# Editing a minibinder against a DUF2442 domain-containing protein

The target is a DUF2442 domain-containing protein from Actinomycetota.

Target sequence: MRSTPLLVSATPTEGYGVHVVFEDGTAGDVDLSYLPDRGGVFAPLQDEEYFGRLRADAEAGTIVWPNDADIAPETLYAHARGRQAATA

Starting binder sequence: MSEEEKKEILEFLNMLLAHEGKITNEMLSKFFKGMIKMRRNIDQFSKEDRQIAINAYDKLVNKYGLKLSDGTDSFIEFLKNQ

Here is the predicted structure of the unmutated complex.
């Protein structure tokens, strides 16, 4: 836990939305619809059922998919902070 | 982490560096798992160990033209700026 609080939970909402909670209490609904367009290892996310198989991985401290592709923890946290500020 | 887990990660990374032929989805998954574990336990890996990961990443991206995960890209950038 050097620069980014650890991810506690990640729950798919609708479409490519995910509700995330971090150990510092930061929480928000983030839109991850940009990931399928990056291609490569994220291309499977075009299937929403596959997208929903995400997990909050304690070792990674972020969201991970079944092919073990992940989001940078600091990027996910920044999205959560941006969404939290926007709704506040 | 155990010394066996560390050894397995480094052996796999060295195998990737020596590998010729297609990079399978299974190999990519194992690479991502290794990077997650290395990031979590970074203090247990020497500068030389970290360089092995950087070299394997560069091979995957530059030689094979692969687009890797956001998390892996970010971690390798962190290693390169240490």
């Amino acid at each position: 836990m050097r620069s980014t609080p650890l991810l506690v939970s990640a729950t798919p909402t609708e479409g490519y939305g995910v509700h995330v909670v971090f150990e510092d209490g930061t929480a928000g609904d983030v839109d991850l619809s940009y990931l399928p367009d990056r291609g490569g290892v994220f291309a499977p996310l075009q299937d929403e059922e596959y997208f929903g198989r995400l997990r909050a991985d304690a070792e990674a401290g972020t969201i991970v998919w079944p092919n073990d592709a992940d989001i940078a923890p600091e990027t996910l946290y920044a999205h959560a902070r941006g969404r939290q500020a926007a709704t506040a | 982490m155990s010394e066996e887990e560390k050894k397995e990660i480094l052996e796999f990374l060295n195998m990737l560096l020596a590998h010729e032929g297609k990079i399978t989805n299974e190999m990519l998954s194992k690479f991502f798992k290794g990077m997650i574990k290395m990031r979590r336990n970074i203090d247990q890996f020497s500068k030389e160990d970290r360089q092995i990961a950087i070299n394997a990443y560069d091979k995957l991206v530059n030689k094979y033209g692969l687009k890797l995960s956001d998390g892996t890209d970010s971690f390798i950038e962190f290693l390169k700026n240490q």

All structures and binding effects described here are computed predictions, not measurements.

## 1. Asp73→Ser

In helix 4 of the binder, Asp73 forms a salt bridge with target Arg38. Incorporating Asp73→Ser is predicted to reduce affinity sharply.

The variant has no reliable modelled placement on the target. Neutral serine cannot supply the lost charge, which suggests that the salt bridge is an important anchor. The starting sequence remains the working design.

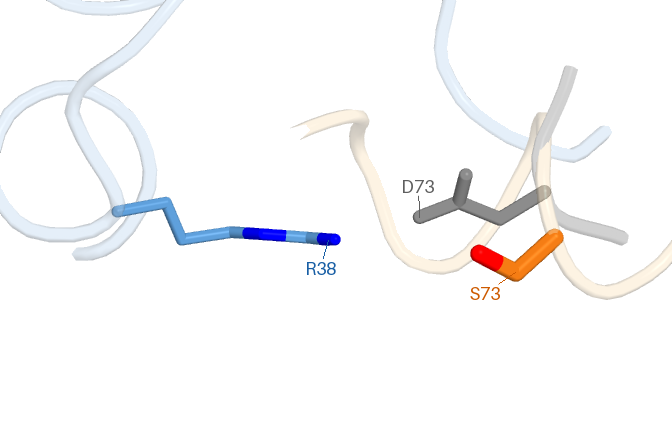
Binder Asp73→Ser, overlaid on the earlier pose, with the old side chain gray, the new one orange and target Arg38 blue. The close-ups each come from a single predicted structure, whose polar contacts are dashed; the description keeps to bonds found in a majority of the models.

## 2. Phe32→Ala, Ile36→Leu, Lys37→Arg, Asp70→Glu

Along binder helix 2, Phe32 touches target Val41, Asp68 and Ala69, Ile36 touches target Glu59 and Ala60, and Lys37 pairs with that glutamate. In helix 4, binder Asp70 pairs with target Arg38, rests against target Phe42 and Ile71, and hydrogen-bonds to the backbone of target Ala72. Together, the edits greatly weaken predicted binding.

No convincing complex emerges. Lost bulk at position 32 or a longer acid at 70 could spoil the fit, but neither is tested alone.

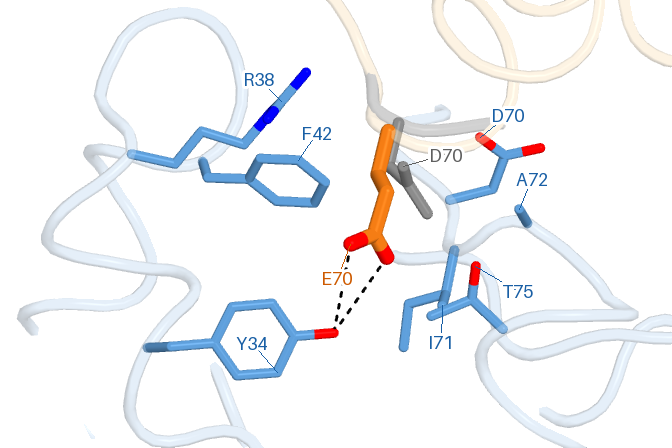
Binder Asp70→Glu near target Arg38, Phe42, Ile71 and Ala72.

## 3. Ile42→Val

Binder Ile42 lies in the loop after helix 2 and makes no lasting target contact. Seemingly, the Ile42→Val variant's computed affinity is much higher than the working design's.

Val42 settles against target Met1, while binder Ile36 gains contact with target Asp70, and binder Ser69 with target Phe42. Trimming one carbon may let the whole binder seat more closely. This variant becomes the working design.

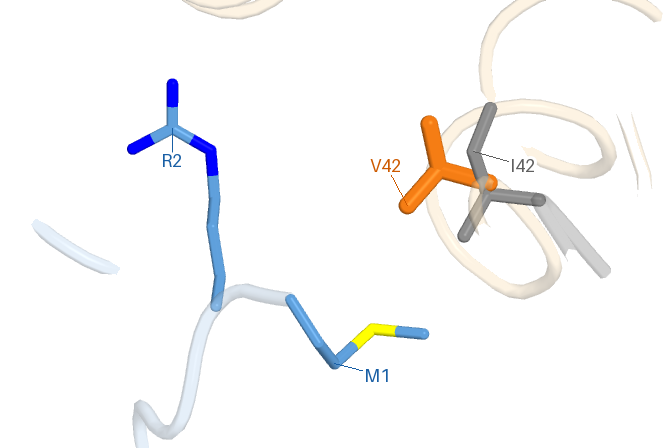
Binder Ile42→Val beside target Met1 and Arg2.

## 4. Arg40→Ile

Arg40, in binder helix 2, lies against target Leu6 and Glu59. Built from the working design, the Arg40→Ile variant is predicted to be by far the weaker binder.

Ile40 touches target Glu59 and Ala60 but misses Leu6, and binder Ile36 loses target Glu59. Isoleucine probably lacks the reach and positive charge that suit this acidic neighbourhood.

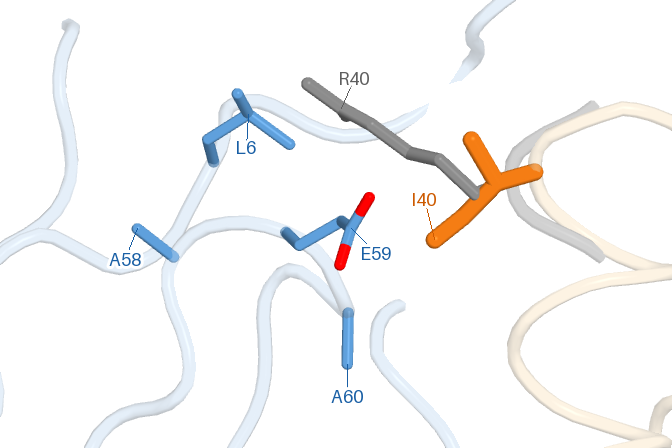
Binder Arg40→Ile with target Leu6, Ala58, Glu59 and Ala60.

## 5. Lys33→Glu, Ile36→Thr, Ser69→Tyr, Asp70→Tyr

Binder Lys33 touches target Asp68, and Ile36 touches target Glu59, Ala60 and Asp70. Binder Ser69 hydrogen-bonds to target Asp70, while the binder's own Asp70 pairs with target Arg38. When these edits are introduced, the modelled complex is far weaker.

The variant cannot be placed with confidence. Plausible causes include repulsion from target Asp68, crowding by two tyrosines and the missing salt bridge.

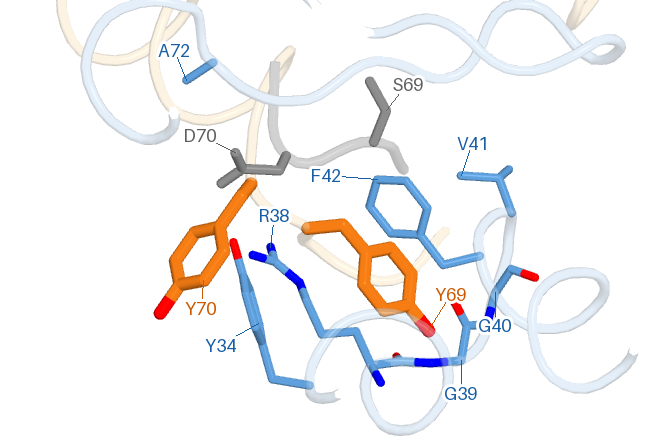
Binder Asp70→Tyr and Ser69→Tyr, overlaid on the earlier pose, near target Arg38, Val41 and Phe42.

## 6. Gln44→Arg

Gln44 sits in a binder loop without a steady partner on the target. Incorporating Gln44→Arg is expected to reduce affinity.

Arginine finds no partner either, so the contacts do not explain the decline.

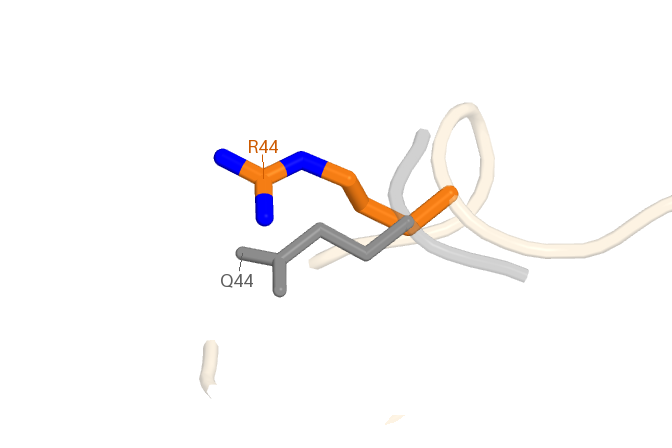
Binder Gln44→Arg, with no target residue near enough to draw.

## 7. Val42→Met

Binder Val42 rests against target Met1. Val42→Met greatly weakens predicted binding to the target.

The contacts gained in variant 3 disappear, as does a hydrogen bond from binder Arg39 to the backbone of target Ala60. Both methionine and isoleucine fare worse than valine, suggesting that this loop position needs compactness more than added hydrophobic surface. Val42 stays.

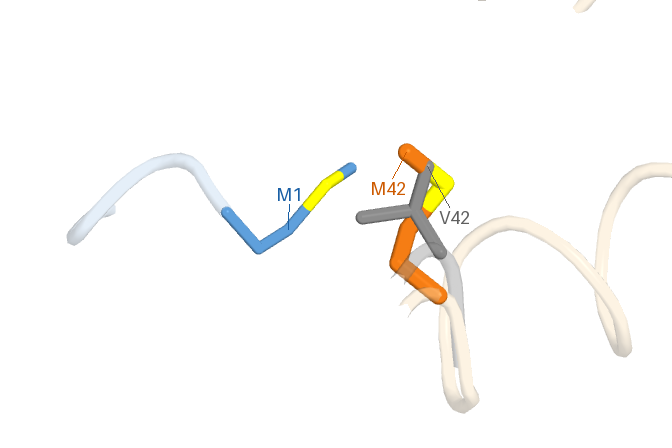
Binder Val42→Met beside target Met1.

## 8. Lys7→Glu, Ile36→Lys, Lys67→Asp, Phe78→Tyr

Binder Ile36 contacts target Glu59, Ala60 and Asp70, and binder Lys67 shares a backbone hydrogen bond with target Val41. Lys7 and Phe78 have no persistent target contacts. The variant's computed affinity, compared with the working design's, is far lower.

No dependable bound arrangement appears. Despite the nearby acids, burying a lysine at position 36 may be costly, though the other edits could contribute.

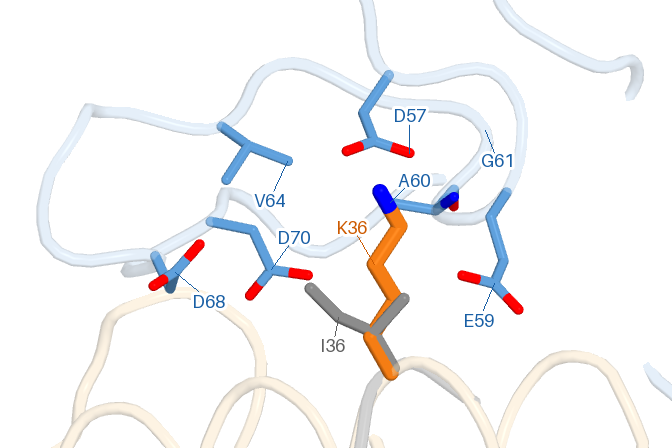
Binder Ile36→Lys, overlaid on the earlier pose, near target Glu59, Ala60, Val64 and Asp70.

## 9. His19→Tyr

Binder His19 occupies a loop and does not steadily touch the target. The His19→Tyr variant is predicted to bind about as strongly as the working design.

Tyrosine likewise makes no lasting contact, which probably explains the indifference. The edit is not kept.

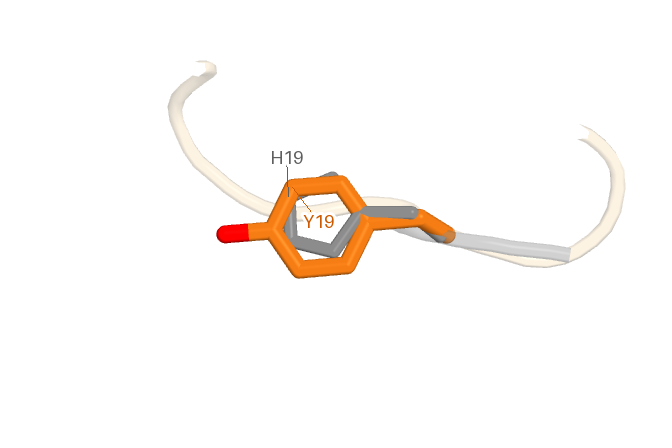
Binder His19→Tyr, with no target residue within drawing range.

## 10. Leu28→Gln, Ser29→Asn, Phe32→Asn, Arg40→Met

In binder helix 2, Leu28 grazes target Val41 and Ser29 hydrogen-bonds to target Asp68. Phe32 covers target Val41, Asp68 and Ala69, and Arg40 reaches target Leu6 and Glu59. With all four replaced, the predicted complex is much weaker.

Its geometry is uncertain. Polar amides may suit target Val41 poorly, and losing arginine's charge could add to the damage.

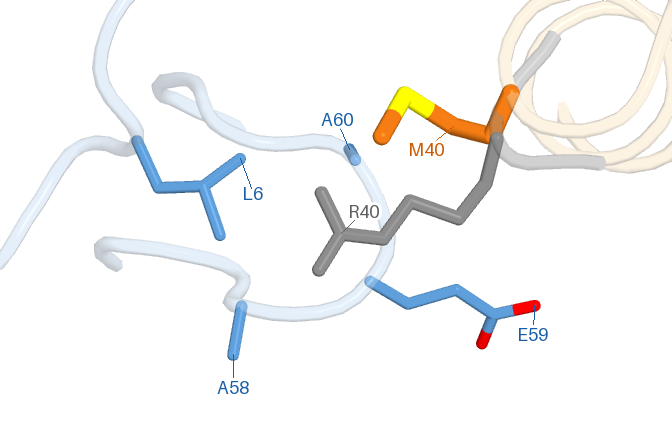
Binder Arg40→Met with target Leu6, Ala58, Glu59 and Ala60.

## 11. Ile36→Ala

Binder Ile36 spans target Glu59, Ala60 and Asp70. Incorporating Ile36→Ala is predicted to reduce affinity substantially.

Alanine reaches only target Ala60, and binder Glu5 now lies near the similarly charged target Glu59. Isoleucine's bulk apparently fills the space between two stretches of the target chain, which a methyl group cannot bridge.

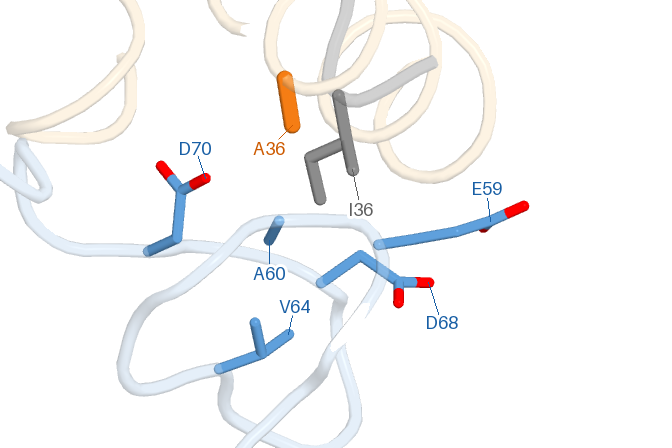
Binder Ile36→Ala among target Glu59, Ala60, Val64, Asp68 and Asp70.

## 12. Phe32→Leu

The ring of binder Phe32 lies on target Val41, Asp68 and Ala69. Phe32→Leu strengthens modelled binding to the target.

Leucine keeps all three partners, and binder Ile36, one helical turn away, now also reaches target Val64. A smaller hydrophobic side chain may let helix 2 nestle closer. Leu32 joins Val42 in the working design.

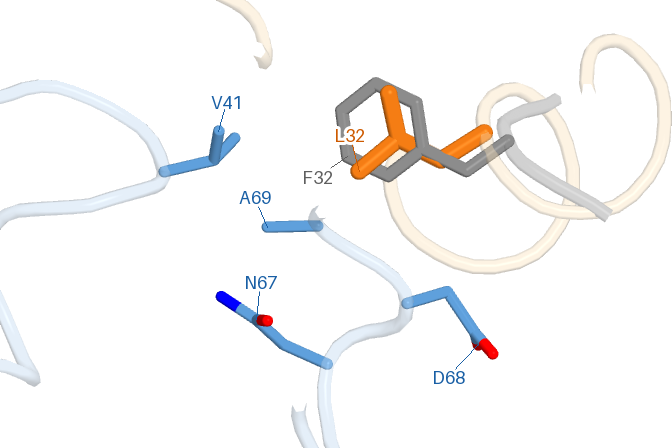
Binder Phe32→Leu with target Val41, Asn67, Asp68 and Ala69.

## 13. Ile36→Ala, Ser69→Gly, Ser74→Met, Phe75→Tyr

Binder Ile36 touches target Glu59, Ala60, Val64 and Asp70. Binder Ser69 and Ser74 hydrogen-bond to target Asp70 and Glu74 respectively, and Phe75 brushes target Met1. This variant's predicted affinity is far below the working design's.

No trustworthy placement results. Ile36→Ala is already damaging alone, and removing two hydrogen-bonding hydroxyls may compound the loss.

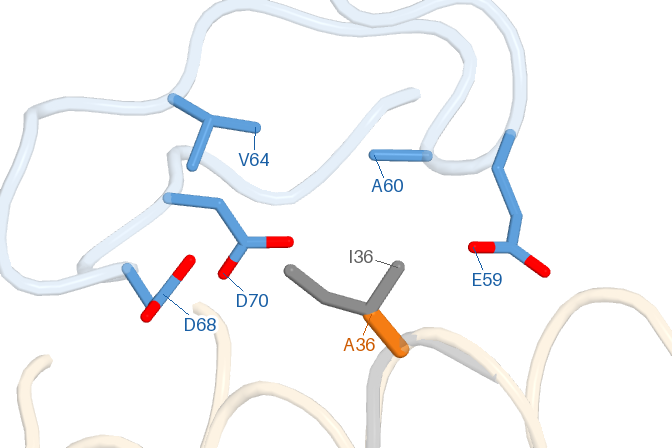
Binder Ile36→Ala, overlaid on the earlier pose, near target Glu59, Ala60, Val64 and Asp70.

## 14. Leu32→Met, Gln44→Arg, Asp49→Glu, Arg50→His

Binder Leu32 contacts target Val41, Asp68 and Ala69, whereas Gln44 and the helix 3 residues Asp49 and Arg50 have no steady target partners. Built from the working design, this variant is the stronger predicted binder.

Met32 keeps leucine's partners, the other three still make no lasting contact, and binder Ser69 gains packing against target Asp70. Flexible methionine may fit the patch well, but no single edit can take the credit. All four enter the working design, including Gln44→Arg, which is unfavorable alone in variant 6.

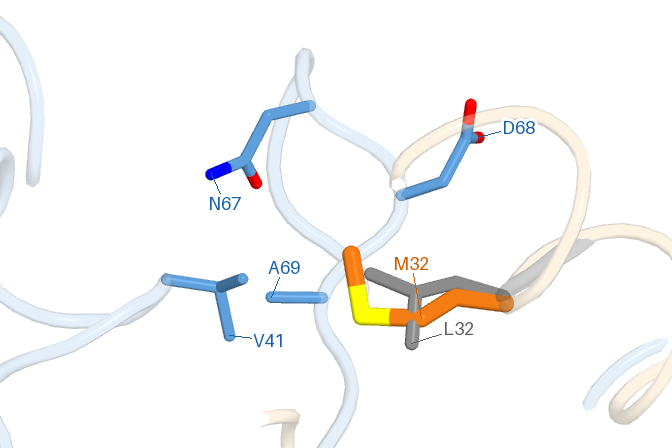
Binder Leu32→Met with target Val41, Asn67, Asp68 and Ala69.

## 15. Leu68→Ser

Binder Leu68, in the loop before helix 4, only skims target Val41. When Leu68→Ser is introduced, the computed complex is weaker.

Serine skims the same residue. Binder Leu28 gains packing with target Val41, and Ser29 a hydrogen bond to the backbone of target Asn67. However, binder Lys67 loses its backbone bond to target Val41, and Ser69 its packing against target Asp70. Leucine, which stays, probably helps hold this loop in shape.

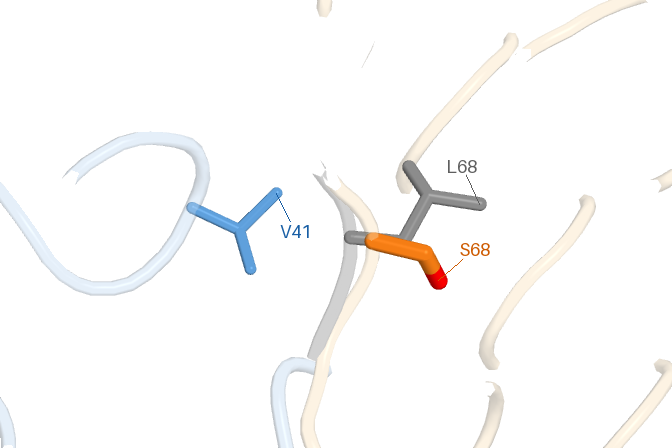
Binder Leu68→Ser beside target Val41.

## 16. Ser69→Thr

In the same loop, binder Ser69 fits against target Phe42, Ala69 and Asp70, hydrogen-bonding to the last. Incorporating Ser69→Thr is expected to reduce affinity severely.

The variant finds no well-defined position on the target. Because threonine retains a hydroxyl, its extra methyl group is the likely problem, crowding the site or straining the loop.

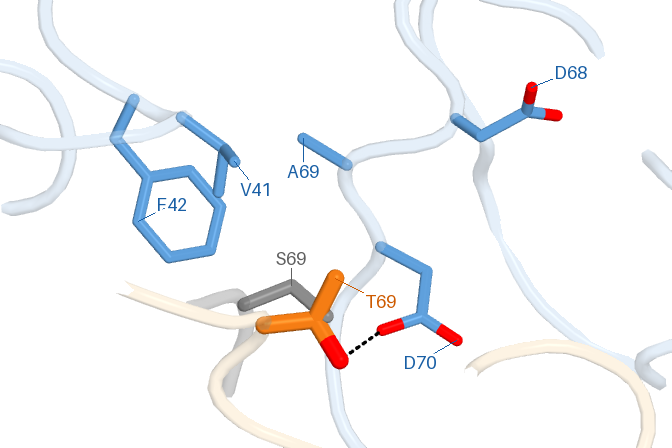
Binder Ser69→Thr near target Phe42, Ala69 and Asp70.

## 17. Lys37→Arg

Binder Lys37 lies against target Glu59 and forms a salt bridge with it. Lys37→Arg leaves predicted binding essentially unchanged.

Arginine keeps the packing without the salt bridge, while binder Ser29 gains a hydrogen bond to the backbone of target Asn67. These changes may offset each other. The working design keeps Lys37.

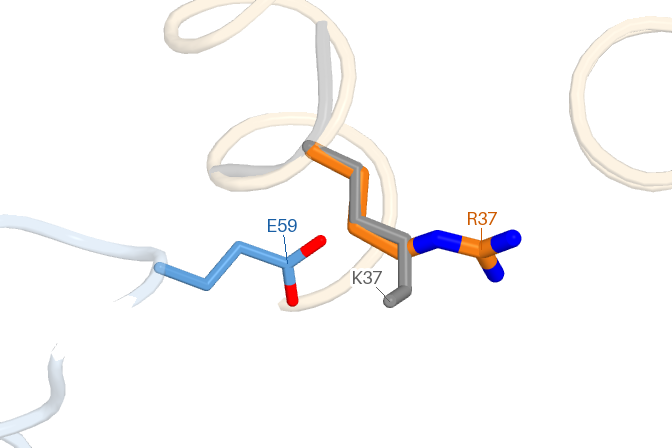
Binder Lys37→Arg beside target Glu59.

## The final design and what the target wants

The best design is variant 14, predicted to bind far more strongly than the start, with a confidently modelled interface. It carries Phe32→Met, Ile42→Val, Gln44→Arg, Asp49→Glu and Arg50→His.

Final binder sequence: MSEEEKKEILEFLNMLLAHEGKITNEMLSKFMKGMIKMRRNVDRFSKEEHQIAINAYDKLVNKYGLKLSDGTDSFIEFLKNQ

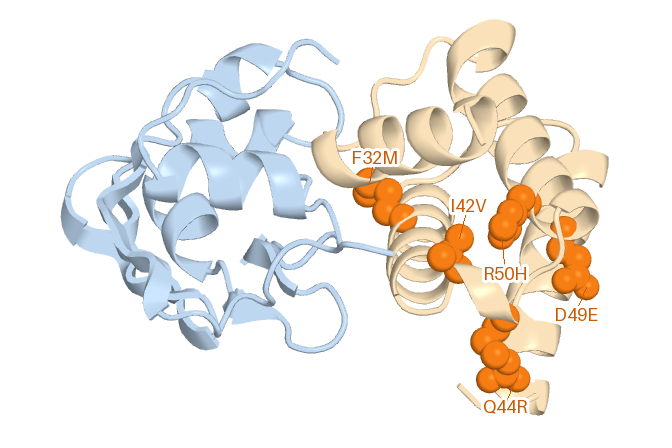
The final complex, with the target pale blue, the binder pale orange and side chains that differ from the start as orange spheres.

The predictions favor an interface carried by two binder segments. On helix 2, they prefer leucine or methionine at position 32, facing target Val41, and isoleucine's bulk at 36, facing target Ala60 and Val64. Near target Glu59, either lysine or arginine serves at binder position 37, and arginine is much preferred to isoleucine at 40. Just beyond the helix, compact valine suits position 42.

In the second segment, the predictions favor keeping binder residues 67 to 74 intact. Here Lys67 and Gly71 provide backbone hydrogen bonds, Leu68 probably supports the loop, and small Ser69 bonds to target Asp70. The binder's acidic Asp70 and Asp73 both pair with target Arg38.

The changes to avoid in the binder, according to the predictions, are neutralizing Asp73, enlarging Ser69 or Val42, and shrinking Ile36 or Leu68. Every variant that replaces several interface residues at once also fares badly.